Side-chain choices for an antibody against a Pseudomonas conjugal transfer protein

How do you grip a surface where charged and amide side chains lie among hydrophobic ones? Covering a nonpolar patch is usually favorable, but every polar group buried along with it needs a partner to replace the water it loses. This largely helical site on a Pseudomonas conjugal transfer protein poses that problem to an antibody Fv. All structures and binding outcomes here are computer predictions, not measurements.

The target sequence is: MPLATLLFSTLAQGETWVVTDQAHPVNAPFSVSVILLDEQQRLEEQLSRSLPADPRQATAAAQRFLANPEGKRLQDDLAKAQQGVADAWSAGVEKLPAVLVDRRYVVYGEPDVATAIGLIDRARSMQR

The starting design is: VH: QVQLVQSGAEVKKPGASVKVSCKAFGYIFLLGNIHWVRQAPGQGLEWVGWISPLLGNKNYAQKFQGRVTMTRDTSISTAYMELSRLRSDDTAVYYCARIRLFKYSPHAFDYWGQGTMVTVSS VL: DIQMTQSPSSVSASVGDRVTIACRASQSSISYLNWYQQRPGKAPQLLIYATDNLASGVPSRFSGSGSGTDFTLTINSLQPEDFATYYCQQHDGMRLTFGGGTKLEIK

A model of the two together, with the target as the first chain:
Amino acid sequence: MPLATLLFSTLAQGETWVVTDQAHPVNAPFSVSVILLDEQQRLEEQLSRSLPADPRQATAAAQRFLANPEGKRLQDDLAKAQQGVADAWSAGVEKLPAVLVDRRYVVYGEPDVATAIGLIDRARSMQR
Amino acid sequence: QVQLVQSGAEVKKPGASVKVSCKAFGYIFLLGNIHWVRQAPGQGLEWVGWISPLLGNKNYAQKFQGRVTMTRDTSISTAYMELSRLRSDDTAVYYCARIRLFKYSPHAFDYWGQGTMVTVSS
Amino acid sequence: DIQMTQSPSSVSASVGDRVTIACRASQSSISYLNWYQQRPGKAPQLLIYATDNLASGVPSRFSGSGSGTDFTLTINSLQPEDFATYYCQQHDGMRLTFGGGTKLEIK
Repeated sequence: MPLATLLFSTLAQGETWVVTDQAHPVNAPFSVSVILLDEQQRLEEQLSRSLPADPRQATAAAQRFLANPEGKRLQDDLAKAQQGVADAWSAGVEKLPAVLVDRRYVVYGEPDVATAIGLIDRARSMQR
Repeated sequence: QVQLVQSGAEVKKPGASVKVSCKAFGYIFLLGNIHWVRQAPGQGLEWVGWISPLLGNKNYAQKFQGRVTMTRDTSISTAYMELSRLRSDDTAVYYCARIRLFKYSPHAFDYWGQGTMVTVSS
Repeated sequence: DIQMTQSPSSVSASVGDRVTIACRASQSSISYLNWYQQRPGKAPQLLIYATDNLASGVPSRFSGSGSGTDFTLTINSLQPEDFATYYCQQHDGMRLTFGGGTKLEIK
């Protein structure tokens, strides 16, 4: 059996990351995880817009919100946003947008994620 | 409107600690990281670290690991930076800053405190 | 850690001159490169964010460019208020690293 038929079939499908920000929009399938490097700032701005204009009322409203289930979800989402930045640095991402497969194969500058995945798949199959 | 007001100048001896405060006015303190940046006389800017008032987590520059502690008290909208085991080369103005940057955002901005001079001398 | 190197460390120029300040990162990254202006005795102020975007209120005589590891700040037709120190700063959403600064002095 050709070695090539076994080497890459499980790796290509396992883990696809997209790393980008709001300035570099992508078209990604729903099944693909997207890391937004500015997500923390987006979430904080979104919360701020939902708060009263008066500073004392806004502070009280924010504290109450953070104590309820929606506020706990926001805190989890903020922690995930911070982790996403760390993960992108650890993976050595150099440009945006980036599509990574198995933290090994990367395509930069292709906002159509399905196309980027196809480029990676073709490149991997040609290594034989 | 948005204002960061820092504690006053300090004179310390080598080996001591200093704690600088930064009180926020005019916005919701919980929203946005607070950065600390120092500047020795006649020298450039040096990032020390940040704290998230909402989450309470921190990130320190490697140079300051083990000597700096950043805290906050959300009830009084105040951030703190404590630097221990002071040396003469810690003499600097210490700034707190709220810095928010997005590439295509009308909301990109920076707000800086007035700075706190810390002098370390024998 | 990424090191940021600015050049020159100082430059003397006259009102009306064009000045270019360079900033080099020790390695390529996805970080946002920013420029700050600092006048004597004052806190720094954001001048340019994300390589080439002018901060609010910054005159059009300022511009930024670059990619990868090499970035520049250009000031066209210097004005008296432009004599200050300029810092590049790399921003990756988590950490900041400042360049050593470029002092722009009146000739």

Numbering is sequential along each chain. Antibody residues carry VH or VL, and all others belong to the target. Each variant is made from, and compared with, the best design so far.

What happens with VL p.Asp92Ile and VL p.Gly93Ala? Together they are predicted to impair binding severely. In CDR-L3, VL Asp92 rests against Trp89 and VL Gly93 grazes Val85. The variant has no reliable pose, so its contacts cannot show which substitution is responsible.

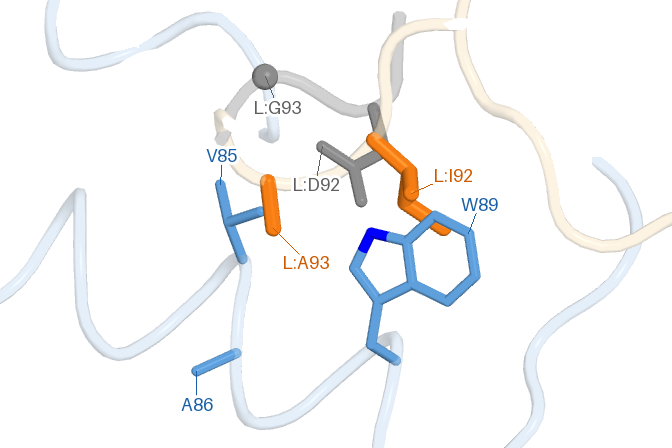
VL p.Asp92Ile and VL p.Gly93Ala are overlaid on the earlier pose near Val85, Ala86 and Trp89, with old side chains gray, new ones orange and target residues blue. Each close-up shows one of several predicted models, with close polar atoms joined by dashes; the text counts only contacts that most of the models share.

How does VH p.Gly32Gln fare alongside VL p.Met94Thr? Predicted binding is greatly impaired. VH Gly32 in CDR-H1 just reaches Glu44, while VL Met94 lies against Gln82. Adding bulk at the first position or shortening the second could be costly, but the variant cannot be placed with confidence.

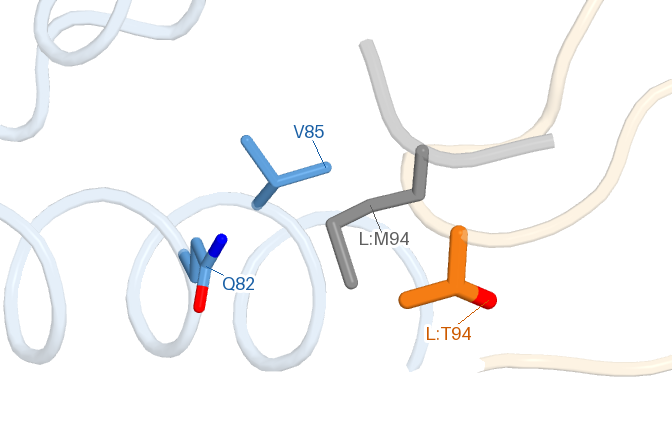
VL p.Met94Thr is overlaid on the earlier pose beside Gln82 and Val85.

What about VL p.Ser29Asn with VL p.Tyr32Met, both in CDR-L1? Predicted binding is essentially unchanged. VL Asn29 leans on Trp89 as the serine does, while VL Met32 gives up the tyrosine's hydrogen bond to Asp21 and finds no lasting partner. That bond seems dispensable in this setting. The starting design stays.

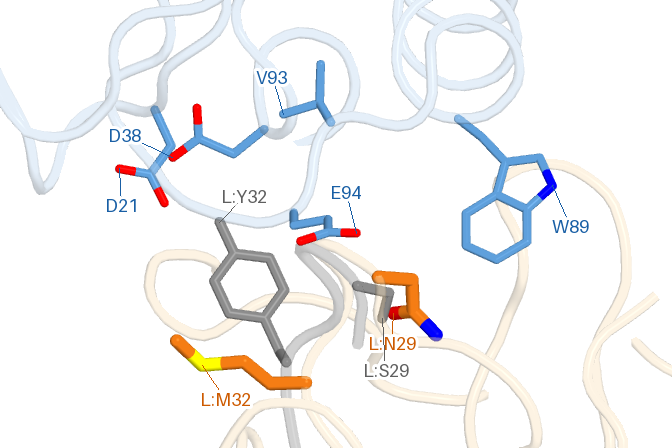
VL p.Ser29Asn and VL p.Tyr32Met appear with Asp21, Asp38 and Trp89.

What follows from VH p.Asn33Thr and VL p.Ile30Asp? The pair is predicted to impair binding sharply, and no trustworthy pose emerges. VH Asn33 hydrogen-bonds to Gln40, and VL Ile30 nestles among Leu37, Val93, Glu94 and Leu96. A carboxylate plausibly suits these hydrophobic and acidic neighbors poorly, though either substitution could contribute.

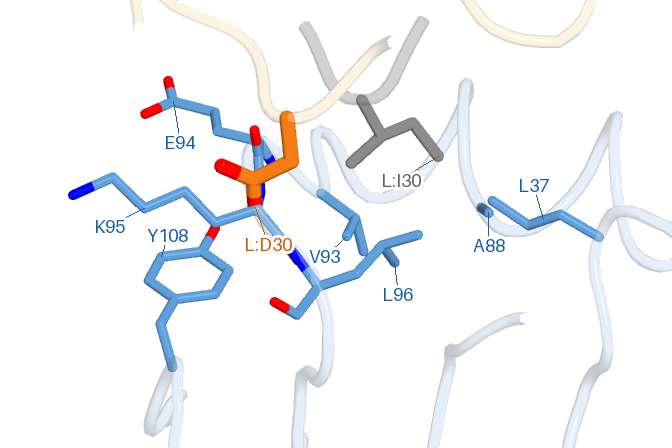
VL p.Ile30Asp is overlaid on the earlier pose among Leu37, Val93, Glu94 and Leu96.

How do VH p.Arg100Ser and VL p.Asp92Tyr compare with the start? They are predicted to impair binding heavily. VH Arg100 in CDR-H3 lies along Gln41 and forms a salt bridge with Glu45, which serine cannot do. The tyrosine adds bulk where VL Asp92 meets Trp89. The new contacts are uncertain, and the two effects cannot be separated.

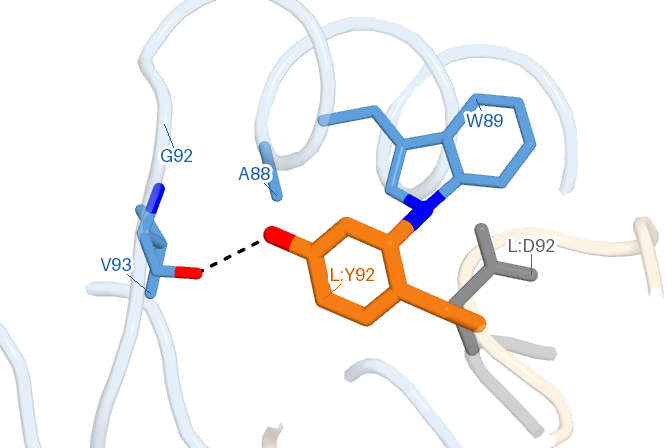
VL p.Asp92Tyr is shown with Ala88, Trp89, Gly92 and Val93.

What do VH p.Ser52His and VL p.Tyr32Leu do? They are predicted to improve binding, and both are carried forward. VH Ser52 in CDR-H2 only brushes Gln82, whereas histidine hydrogen-bonds to Gln40 and Glu44. VL Leu32 loses the bond to Asp21 and makes no steady contact. The histidine, with its longer reach to polar partners, is the likelier cause, although it is not tested alone.

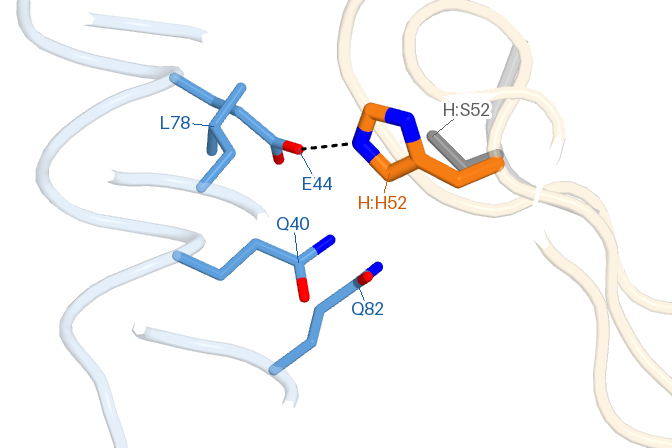
VH p.Ser52His is shown with Gln40, Glu44, Leu78 and Gln82.

What does VH p.Tyr104Val do on its own? It is predicted to improve binding and joins the best design so far. The tyrosine in CDR-H3 touches Ala23, while valine settles against Asp38 and Gln41. A compact side chain may let the loop fit more closely at the start of the target helix.

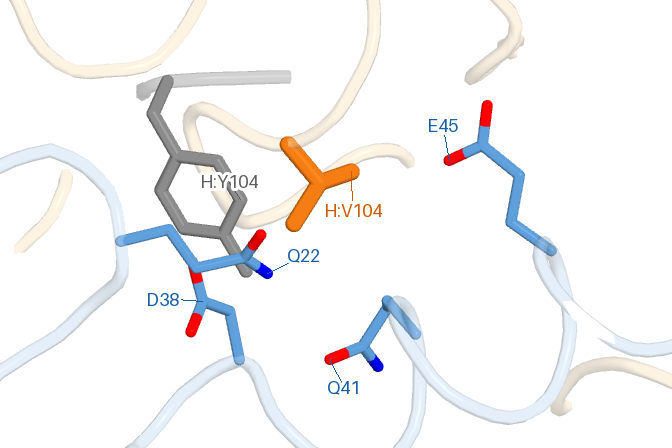
VH p.Tyr104Val appears with Gln22, Asp38, Gln41 and Glu45, with the old binder overlaid on the new pose.

And VH p.Val104Ser combined with VL p.Gly93Tyr? Predicted binding hardly moves, so neither is kept. VH Ser104 only skims Gln22, Asp38 and Glu45, losing the valine's packing. VL Tyr93 rests on Leu37, whereas the glycine grazes Val85 and Trp89. Elsewhere, contacts with Trp89 are gained and others with Ser48 and Val93 are lost, so the effects may cancel.

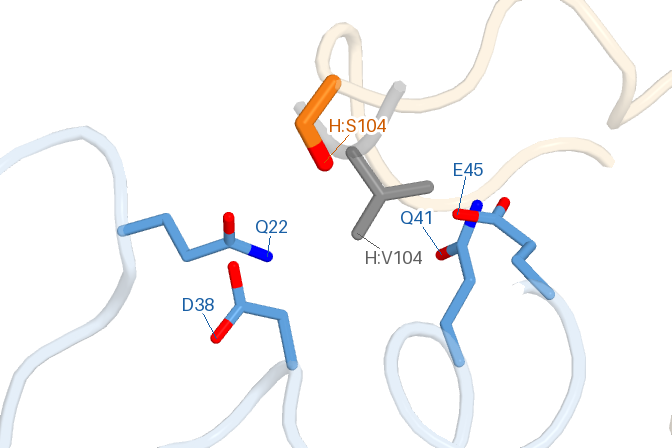
VH p.Val104Ser is shown with Gln22, Asp38, Glu45 and Gln41.

How does the interface respond to VH p.Leu54Asp? This substitution is predicted to impair binding greatly. The CDR-H2 leucine sits against Leu66 and Gln75. Aspartate hydrogen-bonds to Gln75 but leaves Leu66, and VH Phe102 loses its hold on Leu37 and Asp38. The new bond apparently cannot repay the lost nonpolar packing.

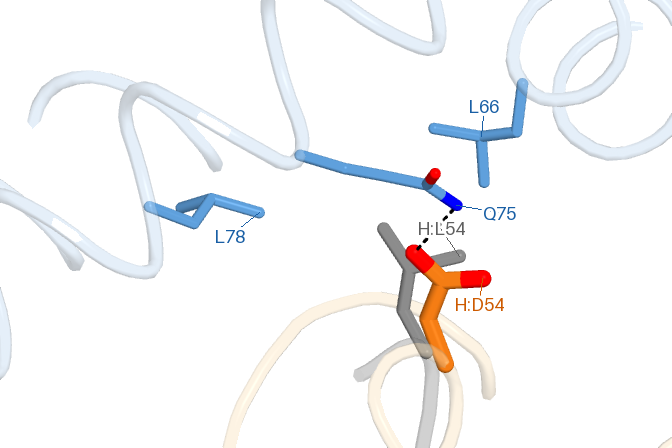
VH p.Leu54Asp is shown with Leu66, Gln75 and Leu78.

What is the effect of VH p.Gly32His? Modelled binding is strongly impaired. In the best design so far, the glycine's backbone hydrogen-bonds to Glu44, while histidine has no stable target contact. The bond from VH Asn33 to Gln40 and packing by VH Phe102 also go, despite new packing elsewhere on Leu78 and Gln40. A bulky side chain probably prevents the backbone's close approach, which fits the earlier glutamine variant too.

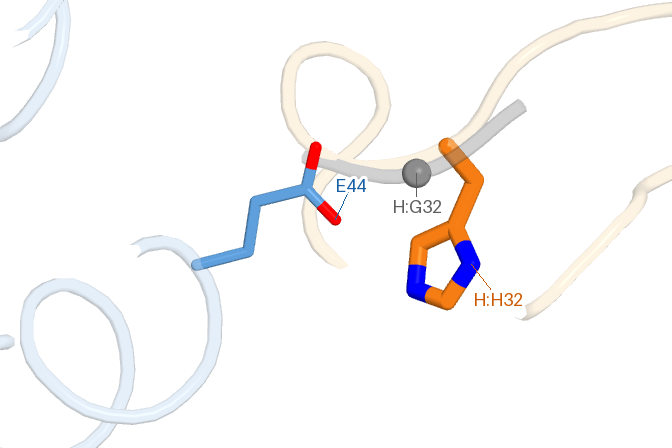
VH p.Gly32His is shown beside Glu44.

Where do VH p.His52Ser and VL p.Ile30Leu lead? They are predicted to impair binding by a wide margin. VH Ser52 trades the hydrogen bond to Glu44 for a faint touch on Gln82. VL Leu30 keeps Val93 and Glu44's distant counterpart Glu94 as packing partners and adds Lys95 and Leu96, but loses Leu37 and a backbone hydrogen bond with Val93. The result supports a role for the histidine, though isoleucine's branching may matter as well.

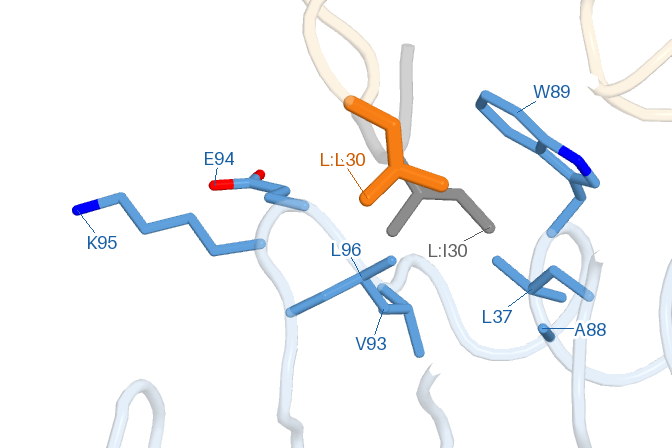
VL p.Ile30Leu appears among Leu37, Val93, Glu94, Lys95 and Leu96.

What comes of VH p.Leu31His with VH p.Gly32Tyr? Predicted binding is badly impaired, with no dependable pose. VH Leu31 lies across Glu44, Leu47 and Ser48, next to the glycine's backbone bond. Two rings may crowd this helix, in keeping with the other replacements of VH Gly32, but the leucine's own share is unknown.

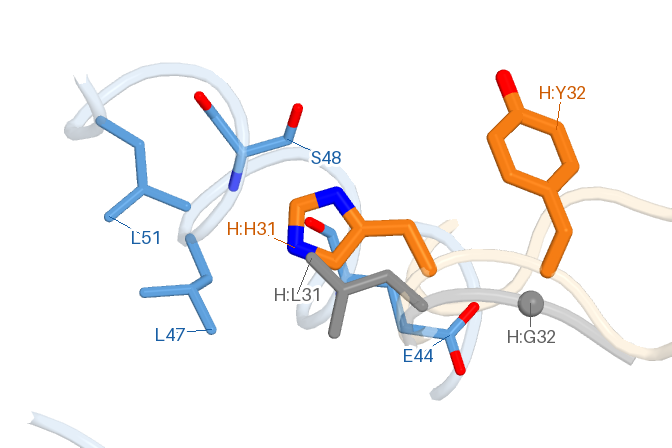
VH p.Leu31His and VH p.Gly32Tyr are overlaid on the earlier pose near Glu44, Leu47, Ser48 and Leu51.

How does VL p.Ser28Asn fare? It leaves predicted binding about the same and is not retained. The serine already touches Glu94. Asparagine keeps that contact and adds a hydrogen bond, and VL Asp92 gains another to Trp89. Such bonds may do little more than replace bonds to water.

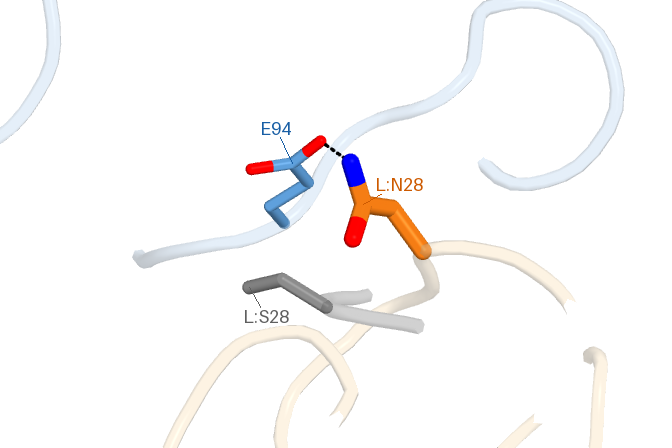
VL p.Ser28Asn is shown beside Glu94.

What happens with VH p.His107Asp and VL p.Leu32Tyr? This pair is predicted to improve binding, and both are kept. Where leucine has no steady partner, the restored VL Tyr32 hydrogen-bonds to Asp21 and presses against Asp21 and Leu37. VH His107 scarcely reaches Glu45, and the aspartate makes no lasting contact. The contacts point to the tyrosine, but earlier variants tolerate its loss, so the aspartate may contribute indirectly.

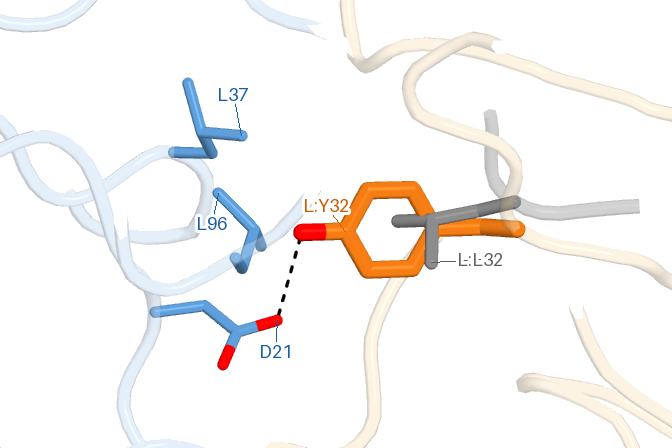
VL p.Leu32Tyr is shown with Asp21, Leu37 and Leu96.

What about VH p.Ile28Phe with VH p.Ile99Ala? The combination is predicted to impair binding severely. VH Phe28 extends the isoleucine's contact with Ala58 to Leu51, Thr59 and Ala62, while neither residue at VH 99 steadily touches the target. Despite added packing elsewhere, the Gln40 hydrogen bond, the Glu45 salt bridge and the contact of VH Phe102 with Leu37 disappear. Either substitution might shift the loops that supply them.

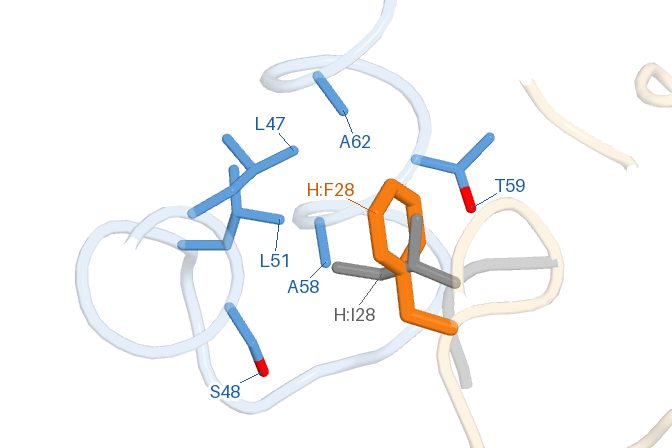
VH p.Ile28Phe appears with Leu51, Ala58, Thr59 and Ala62.

The best design overall carries VH p.Ser52His, VH p.Tyr104Val and VH p.His107Asp, with VL Tyr32 back in place. Together these substitutions are predicted to improve binding greatly over the start.

Its sequence is: VH: QVQLVQSGAEVKKPGASVKVSCKAFGYIFLLGNIHWVRQAPGQGLEWVGWIHPLLGNKNYAQKFQGRVTMTRDTSISTAYMELSRLRSDDTAVYYCARIRLFKVSPDAFDYWGQGTMVTVSS VL: DIQMTQSPSSVSASVGDRVTIACRASQSSISYLNWYQQRPGKAPQLLIYATDNLASGVPSRFSGSGSGTDFTLTINSLQPEDFATYYCQQHDGMRLTFGGGTKLEIK

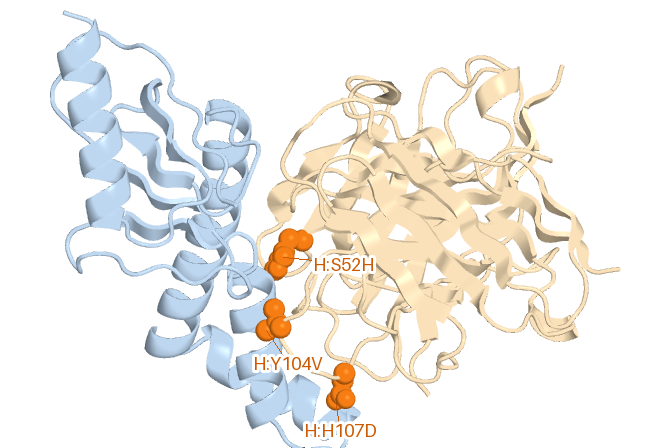
The whole complex shows the target in pale blue and the binder in pale orange, with side chains that differ from the start as orange spheres.

What, then, does this target want? The predictions favor polar partners along one helix: VH Asn33 for Gln40, VH His52 for Glu44 and a positive VH Arg100 for Glu45, with glycine at VH 32 and a compact valine at VH 104. Around them they favor hydrophobic packing, most clearly by VH Leu54 on Leu66. VH Leu31, VH Leu55, VH Phe102 and VL Ile30 extend that packing, while VL Tyr32 meets Asp21 and CDR-L3 covers Trp89, though their individual contributions are not isolated.

The predictions argue against bulk at VH 32 and against negative charge at VH 54 and probably VL 30. They also disfavor extra contacts that come at the expense of the polar links to Gln40, Glu44 and Glu45.